# Editing an antibody Fv against cell division protein SepF

Target, SepF: MAIKDFVGKMKGNEDEYMELEGEEAQVDKRMLVEVERLDNYADSDRLQRKVREGNILLVKIRDLKAKDMEELKRSVEKLRKTCLAINGDIAGLGEDWLVLTPSTAMVHREQAS

Starting Fv: VH: EVQLQESGPSLVKPSQTLSLTCSVTGDSVTNDFWSWIRKFPGNKLEYMGYIIPTGGAVYHPSLKSRISITRDTSKNQYYLQLNSVTTEDTATYYCASDDLDVWGAGTTVTVSS VL: DIVLTQSPATLSVTPGDSVSLSCRASQSVLLFLHWYQQKSHESPRLLIKYASSRDSGIPSRFSGSGSGTDFTLSINSVETEDFGMYFCQQSLGIFATFGGGTKLEIK

A model of the two together, with the target as the first chain:
């Protein structure tokens, strides 16, 4: 898979609107924070797609870490390279979770000085 | 197998541009992320930035206004350009592979009049 | 950036002693911490990758442990060629960062 420019996809045209009383329905514009699992290497393809779509992912890695450390290493490196390519962020949370962010979010860290 | 070698001037005057070359053998410069790292007097290591397989570059924010990393695929080389240097840019400069497991020998650059 | 704090700054020992070097990360790097040795006038040499895996050709007296934020490099029975600088480096964050180093010197 070639590393390429990431293009954030907006939702398709929302051309169906039900007219309501004077109270409009709010379109949810907030970023999603999704709780996910990384149980095998193939999961990394799905997680890559989700972070490219603009979602923040909290990824549980405990079971894969216990089962197959080498597969975990390969999966996390692939996800790290995805975050680098889209100018996103990646961080650990404790020993069992991985945080992935798109370019519109970052994991807060102490300033070095 | 993979080997990296830095080349460039050992002395640069303040306010000038530092230009370094990394020659890559044993792999294509388009097949990986390639990094520039420097080590200051006193043993502090600083990660400066990298070039990605598609040719884009990512720079550490502390250097973003002064740094450029480019490549020449026909020569299998990538380059560091650091503008407006001061004596604080005196360091040993290394090129390195993505995993930082293969390093060049380093080239010491002194910034002095 | 993820700050790596190495301790002690200097460790003076006699060949044959066993030692431990500490690296503490300001944020979890999971298992993505690596150890390097650097001697005078040389480039860094990778010793331990992914907290605990020795790189090819590294003597078994070197071992690494830890996960998350606290990591240790152990050298069992230091030999004369082991003196020099030791750095930890994390590879989870967007930019690699390095610890300030521990100098291992002869007592």
């Amino acid at each position: 898979m070639a590393i390429k420019d990431f293009v954030g996809k907006m939702k398709g045209n929302e051309d169906e609107y039900m007219e309501l009383e004077g109270e409009e329905a709010q379109v949810d514009k907030r970023m999603l924070v999704e709780v996910e699992r990384l149980d095998n290497y193939a999961d990394s393809d799905r997680l890559q797609r989700k972070v490219r779509e603009g979602n923040i992912l909290l990824v549980k890695i405990r079971d894969l870490k216990a089962k197959d450390m080498e597969e975990l290493k390969r999966s996390v490196e692939k996800l790290r390279k995805t975050c680098l390519a889209i100018n996103g962020d990646i961080a650990g949370l404790g020993e069992d979770w991985l945080v992935l962010t798109p370019s519109t979010a970052m994991v807060h860290r102490e300033q070095a000085s | 197998e993979v080997q990296l070698q830095e080349s460039g001037p050992s002395l640069v005057k303040p306010s000038q541009t530092l230009s370094l070359t990394c020659s890559v053998t044993g792999d294509s410069v388009t097949n990986d992320f390639w990094s520039w790292i420097r080590k200051f007097p006193g043993n502090k290591l600083e990660y400066m930035g990298y070039i990605i397989p598609t040719g884009g570059a990512v720079y550490h924010p502390s250097l973003k206004s002064r740094i450029s990393i480019t490549r020449d695929t026909s020569k299998n080389q990538y380059y560091l350009q650091l503008n407006s240097v001061t004596t604080e840019d005196t360091a040993t400069y290394y090129c390195a592979s993505d995993d930082l497991d293969v390093w060049g020998a380093g080239t010491t650059v002194t910034v002095s009049s | 950036d993820i700050v790596l704090t190495q301790s002690p700054a200097t460790l003076s020992v006699t060949p044959g002693d066993s030692v431990s070097l500490s690296c503490r990360a300001s944020q979890s790097v999971l298992l993505f911490l690596h150890w390097y040795q650097q001697k005078s006038h040389e480039s860094p040499r990778l010793l331990i990758k992914y907290a605990s895996s020795r790189d090819s050709g590294i003597p078994s007296r070197f071992s690494g442990s830890g996960s998350g934020t606290d990591f240790t490099l152990s050298i069992n029975s230091v030999e004369t060629e082991d003196f020099g600088m030791y750095f930890c480096q994390q590879s989870l964050g967007i930019f690699a960062t390095f610890g300030g180093g521990t100098k291992l010197e002869i007592k």

Residues are numbered sequentially along each chain. Binder residues are marked heavy or light, and unmarked residues belong to the target. All structures and binding effects here were computed, not measured.

The site comprised a helical face running from M69 to A85, a strand around I90 and A91, and neighboring loops. The light chain covered most of it, while the heavy chain met K81 and L84. Each mutant was made from, and compared with, the best design so far, called the incumbent.

## Heavy D32Q, heavy D98R and light I94T

Following these edits, the complex showed impaired predicted binding. Heavy D98 had formed a salt bridge with K81, and arginine put a positive charge beside that lysine, a plausible penalty. Light T94 lost the isoleucine's contact with C83, while heavy position 32 had scarcely reached the target.

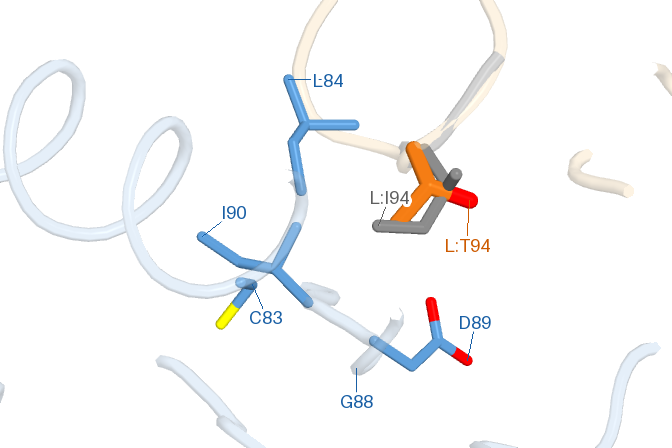
Light I94T near C83, L84 and D89, with the old side chain gray, the new one orange and target residues blue. The close-ups each come from a single predicted structure, whose polar contacts are dashed; the text follows the consensus of the predictions, so the two can differ.

## Heavy Y50P with light L30F, G93N and I94L

Relative to the incumbent, this set seemed to disfavor complex formation in the model. Light F30 gained L98, and heavy P50 still met L84. However, light N93 traded a backbone hydrogen bond to R80 for a bond to R109, light L94 lost D89, and light Q27 lost its bonds to H108 and R109.

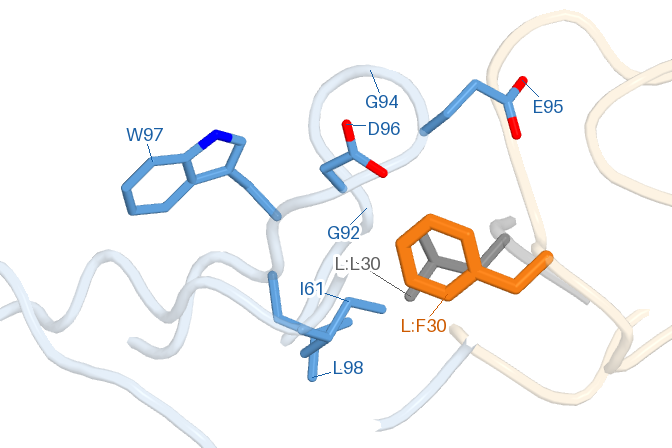
Light L30F beside I61, G92, E95 and L98.

## Light L31I, F32Y, Y50I and G93D

With these edits engineered in, the Fv was expected to be a far looser partner. It could not be placed reliably, so the cause was unclear. Light L31, F32 and Y50 had lined the helix from M69 to E77, and isoleucine could not reproduce the tyrosine's hydrogen bond to E77.

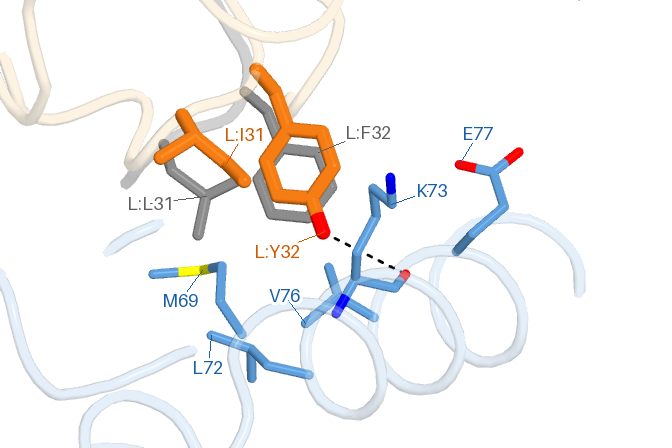
Light F32Y and L31I near M69, K73, V76 and E77.

## Heavy F33I with light S28N, S53K and L92P

Here the edits sharply lowered predicted affinity, leaving no dependable model of the complex. Light S28 had bonded to the G92 and G94 backbones, light L92 had rested against I90, A91 and L98, and heavy F33 had covered K81 and L84. Proline may have distorted its loop, and light K53 may have repelled K73.

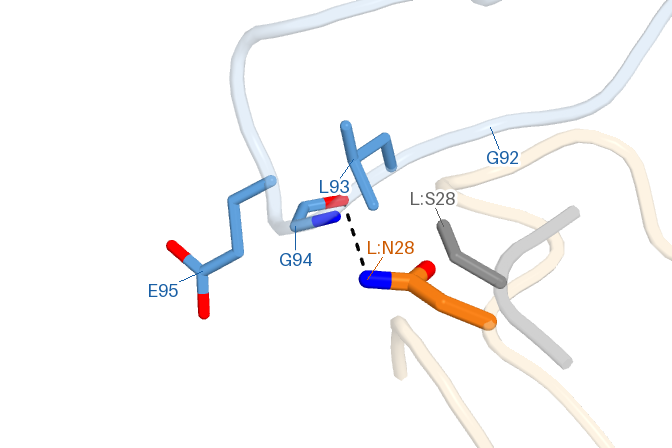
Light S28N beside G92, L93 and G94.

## Light S91Q

When introduced alone, light S91Q had no clear effect on predicted binding, and the incumbent stayed. Both residues bonded to R80 through their backbone, which probably explained the tolerance.

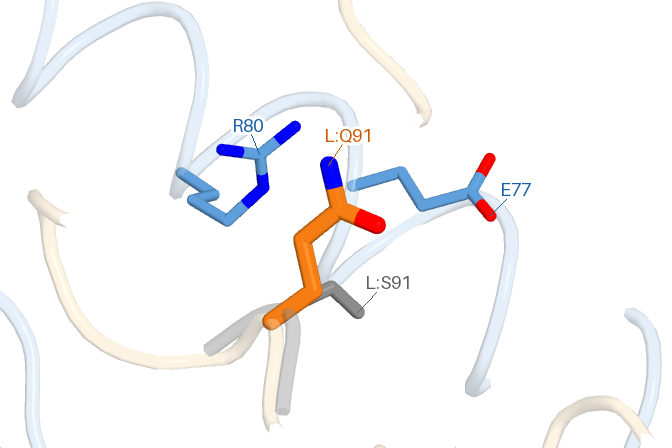
Light S91Q near E77 and R80.

## Light S53D

Predicted binding with light S53D held, and the edit was not kept. Serine had only grazed K73. Aspartate formed a salt bridge with it but also approached the negative E70, which may have offset the gain.

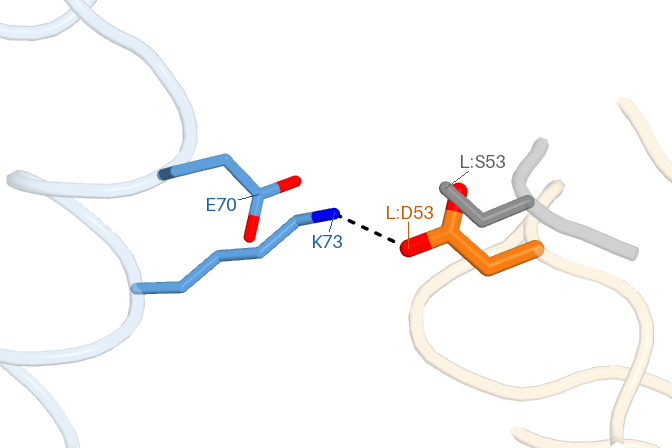
Light S53D near E70 and K73.

## Light L30Y, Y50R and G93Y

Following these edits, modelled binding was impaired and the Fv docked differently. Light Y30 left I61, G92 and E95 for R74 and E77. Light R50 paired with D45 instead of bonding to E77, and light Y93 met A85 instead of R80. The larger residues may not have fitted the original arrangement.

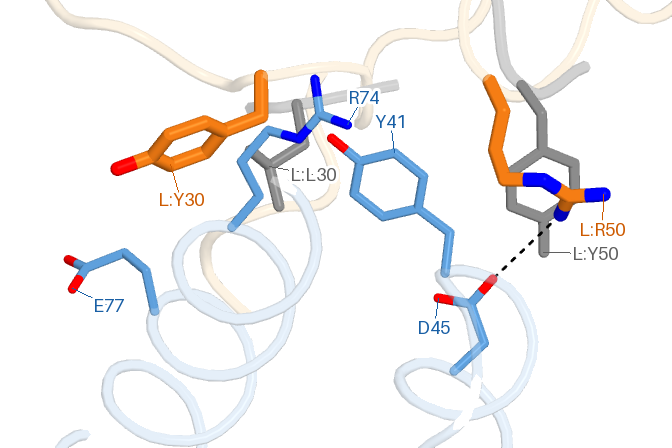
Light L30Y and Y50R near D45, R74 and E77, with the old binder laid onto the new pose.

## Heavy T54H with light S28A and S91T

Against the incumbent, this set was predicted to disfavor association. Light A28 kept the backbone pairing with G92 but, lacking a hydroxyl, lost the bond to G94. Light T91 still bonded to R80, although light G93 no longer did. Heavy position 54 remained clear of the target.

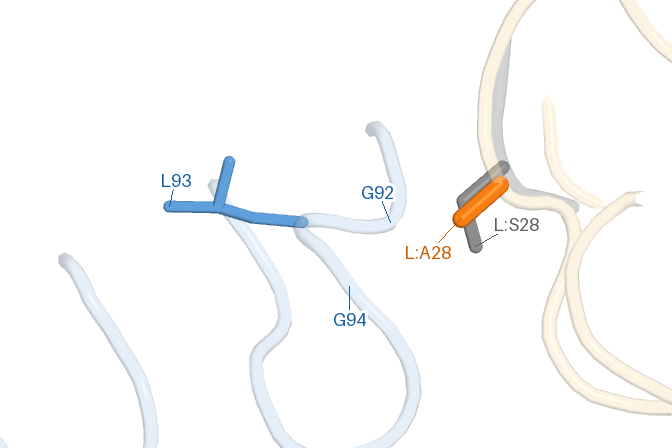
Light S28A beside G92, L93 and G94.

## Light S53E

Engineering in light S53E gave a tighter predicted partner, which became the incumbent. Like aspartate, glutamate formed a salt bridge with K73 while lying near E70. The contacts did not explain the difference, though the longer side chain may have reached the lysine more comfortably.

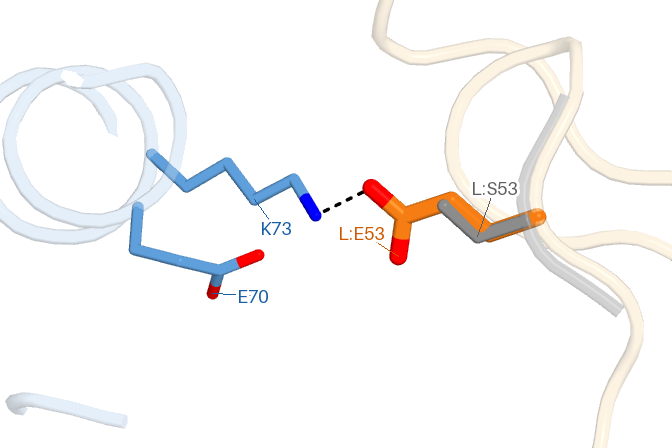
Light S53E near E70 and K73.

## Light L30I, G93R and I94M

These edits lowered computed affinity. Light R93 gained a salt bridge with D89 and a bond to the V107 backbone. But light I30 retained only I61, light M94 retained only L84, and light Q27 lost its bond to R109. The losses apparently outweighed the new charge pair.

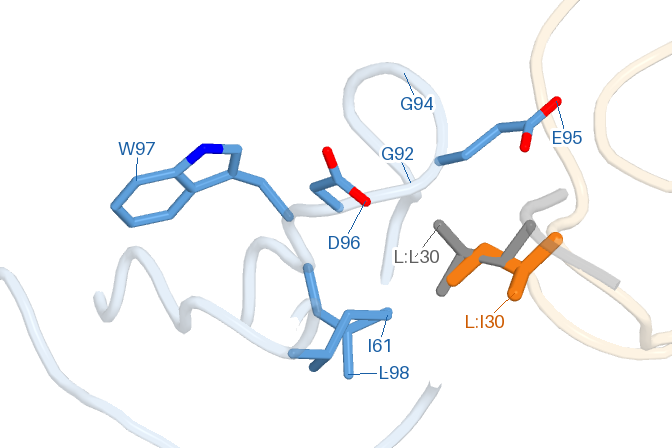
Light L30I beside I61, G92 and E95.

## Heavy T54E with light L30T and G93R

When introduced together, these edits greatly impaired predicted binding, and the Fv shifted. Light R93 again paired with D89 while light Q27 lost its bond to R109. Light T30, smaller and more polar than leucine, only brushed I61 and L98. Heavy E54 made no lasting contact.

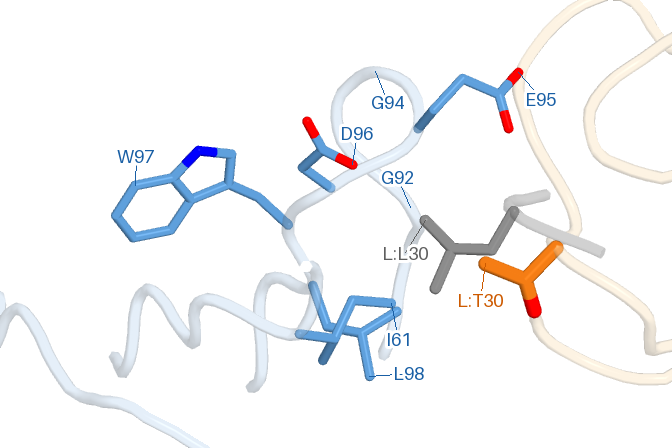
Light L30T beside I61, G92 and L98.

## Heavy D98Q with light S91G and G93A

Predicted binding with these edits improved, and all were carried forward. Heavy Q98 gave up the K81 salt bridge but removed a negative charge near E77, bonded to R80 and touched L84. Light G91 kept its backbone bond to R80, and light A93 restored one that had faded. Heavy F33 and Y50 also engaged L84 more fully. No single edit could be credited.

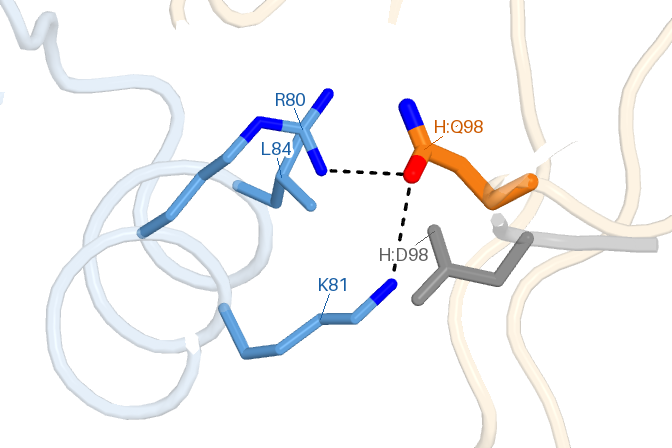
Heavy D98Q near R80, K81 and L84, with the old binder laid onto the new pose.

## Light S28G, L31R and F32Y

Following these edits, the complex showed severely impaired predicted binding. Light G28 lost the serine's hold on G94, while light R31 still met M69. Light Y32 bonded to E77, but light Y50 lost that residue, suggesting that the added hydroxyl displaced an existing interaction.

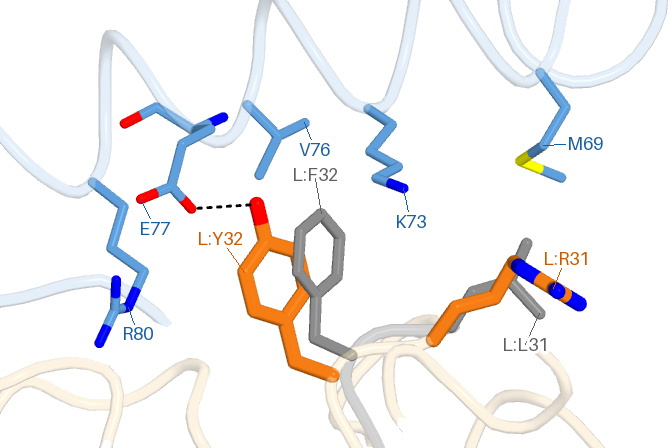
Light F32Y and L31R near M69, V76, E77 and R80.

## Heavy D99S, heavy D101N and light G91Y

Compared with the incumbent, this set seemed to disfavor the modelled complex. Neither heavy position had steady target contact before or after. Light Y91 kept the backbone bond and lay against E77 and R80, but may have crowded its neighbors: heavy Q98 lost its bond to R80, and light F32 and Y50 lost packing against E77.

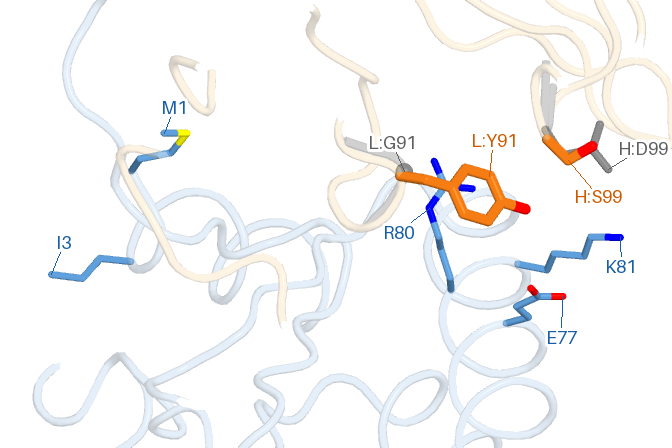
Light G91Y and heavy D99S near E77, R80 and K81.

## Heavy I52L

With heavy I52L, the Fv was expected to be an essentially unchanged partner, so the incumbent stayed. Both isomers offered A85 a similar nonpolar surface.

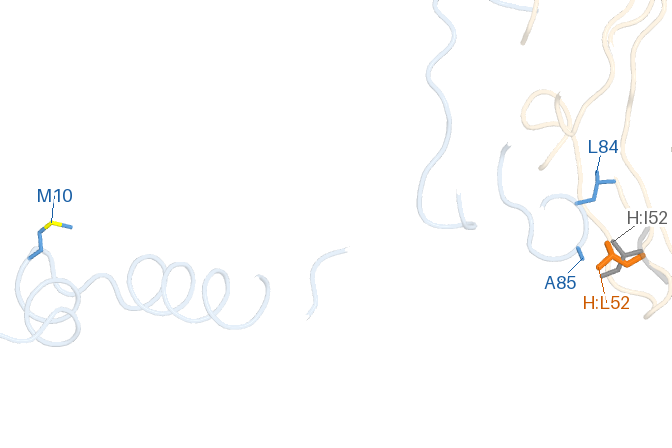
Heavy I52L near L84 and A85.

## Heavy I52L and V58F with light L31V and I94T

This combination raised predicted affinity and became the incumbent. Heavy F58 extended the contact at N87 to I86, and light V31 touched K73 as well as M69. Light T94 kept C83 and L84 but lost G88, while light S28 regained its backbone pairing with G92. Heavy I52L had been neutral alone, so the gain probably involved the other edits.

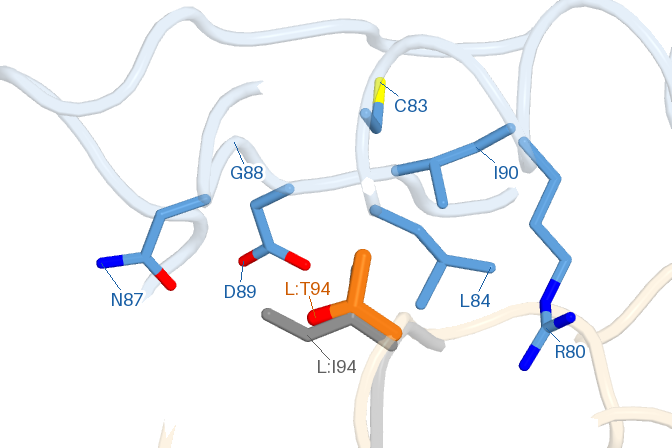
Light I94T near C83, L84 and G88.

## Heavy F33L, F58Y and D99R

When introduced, these edits left predicted binding about the same and were not kept. Heavy L33 lost K81 and A85, and heavy Y58 lost I86. Heavy D99 had by then paired with K81 while lying near E77, and arginine removed both the attraction and the repulsion. The contacts did not explain why the packing losses were tolerated.

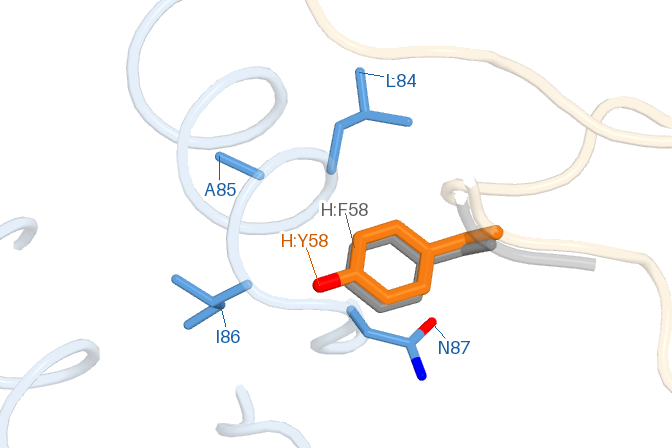
Heavy F58Y near I86 and N87.

## Heavy D32H and Y50F with light F32I and L92K

Predicted binding with these edits worsened drastically, and no trustworthy placement emerged. Heavy F50 lacked the hydroxyl that had presumably bonded to the L84 backbone, and light I32 removed the ring against V76 and E77. Light K92 put a charge where leucine had met nonpolar I90, A91 and L98, possibly a costly burial.

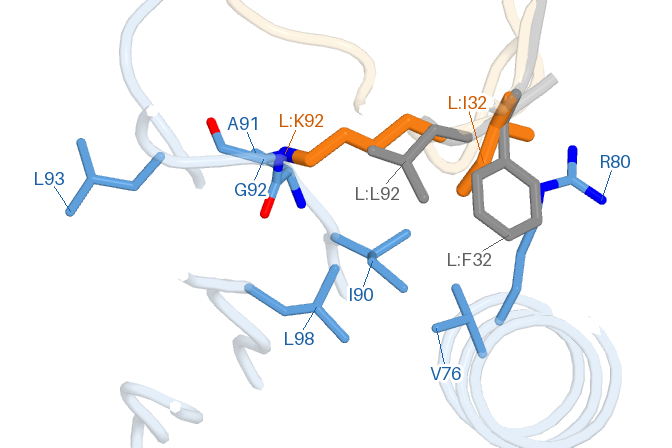
Light L92K and F32I near V76, I90, A91 and L98, with the mutant laid onto the earlier design's pose.

## The resulting design

The best design overall: VH: EVQLQESGPSLVKPSQTLSLTCSVTGDSVTNDFWSWIRKFPGNKLEYMGYILPTGGAFYHPSLKSRISITRDTSKNQYYLQLNSVTTEDTATYYCASQDLDVWGAGTTVTVSS VL: DIVLTQSPATLSVTPGDSVSLSCRASQSVLVFLHWYQQKSHESPRLLIKYASERDSGIPSRFSGSGSGTDFTLSINSVETEDFGMYFCQQGLATFATFGGGTKLEIK

It carried heavy I52L, V58F and D98Q with light L31V, S53E, S91G, G93A and I94T. It was predicted to bind far better than the starting Fv, through a confidently modelled interface.

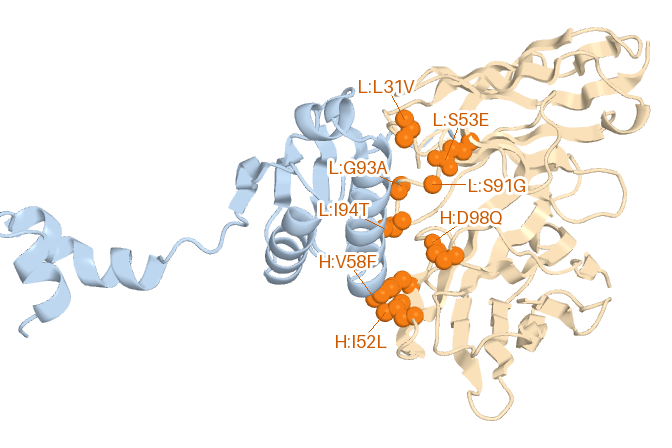
The final complex, with the target pale blue, the binder pale orange and side chains changed from the start as orange spheres.

## What SepF wants from a binder

The predictions favored glutamate at light 53 opposite K73, the only gain traced to a single edit. The other preferences were inferred from combinations.

Along the helix, the models favored light F32 against V76, light Y50 bonding to E77, and backbone bonds from light 91 to 93 to R80, with small residues at 91 and 93. Around the strand and loops, they favored leucines at light 30 and 92, serine at light 28 for the G94 backbone, and light Q27 bonding to R109. On the heavy chain, they favored neutral Q98 and hydrophobic or aromatic residues at 33, 50, 52 and 58 covering L84 to N87.

The predictions argued against arginine at heavy 98, larger residues than alanine at light 93, and replacing light S28, L30, F32, Y50 or L92. New salt bridges did not rescue predicted binding when established packing and hydrogen bonds were lost.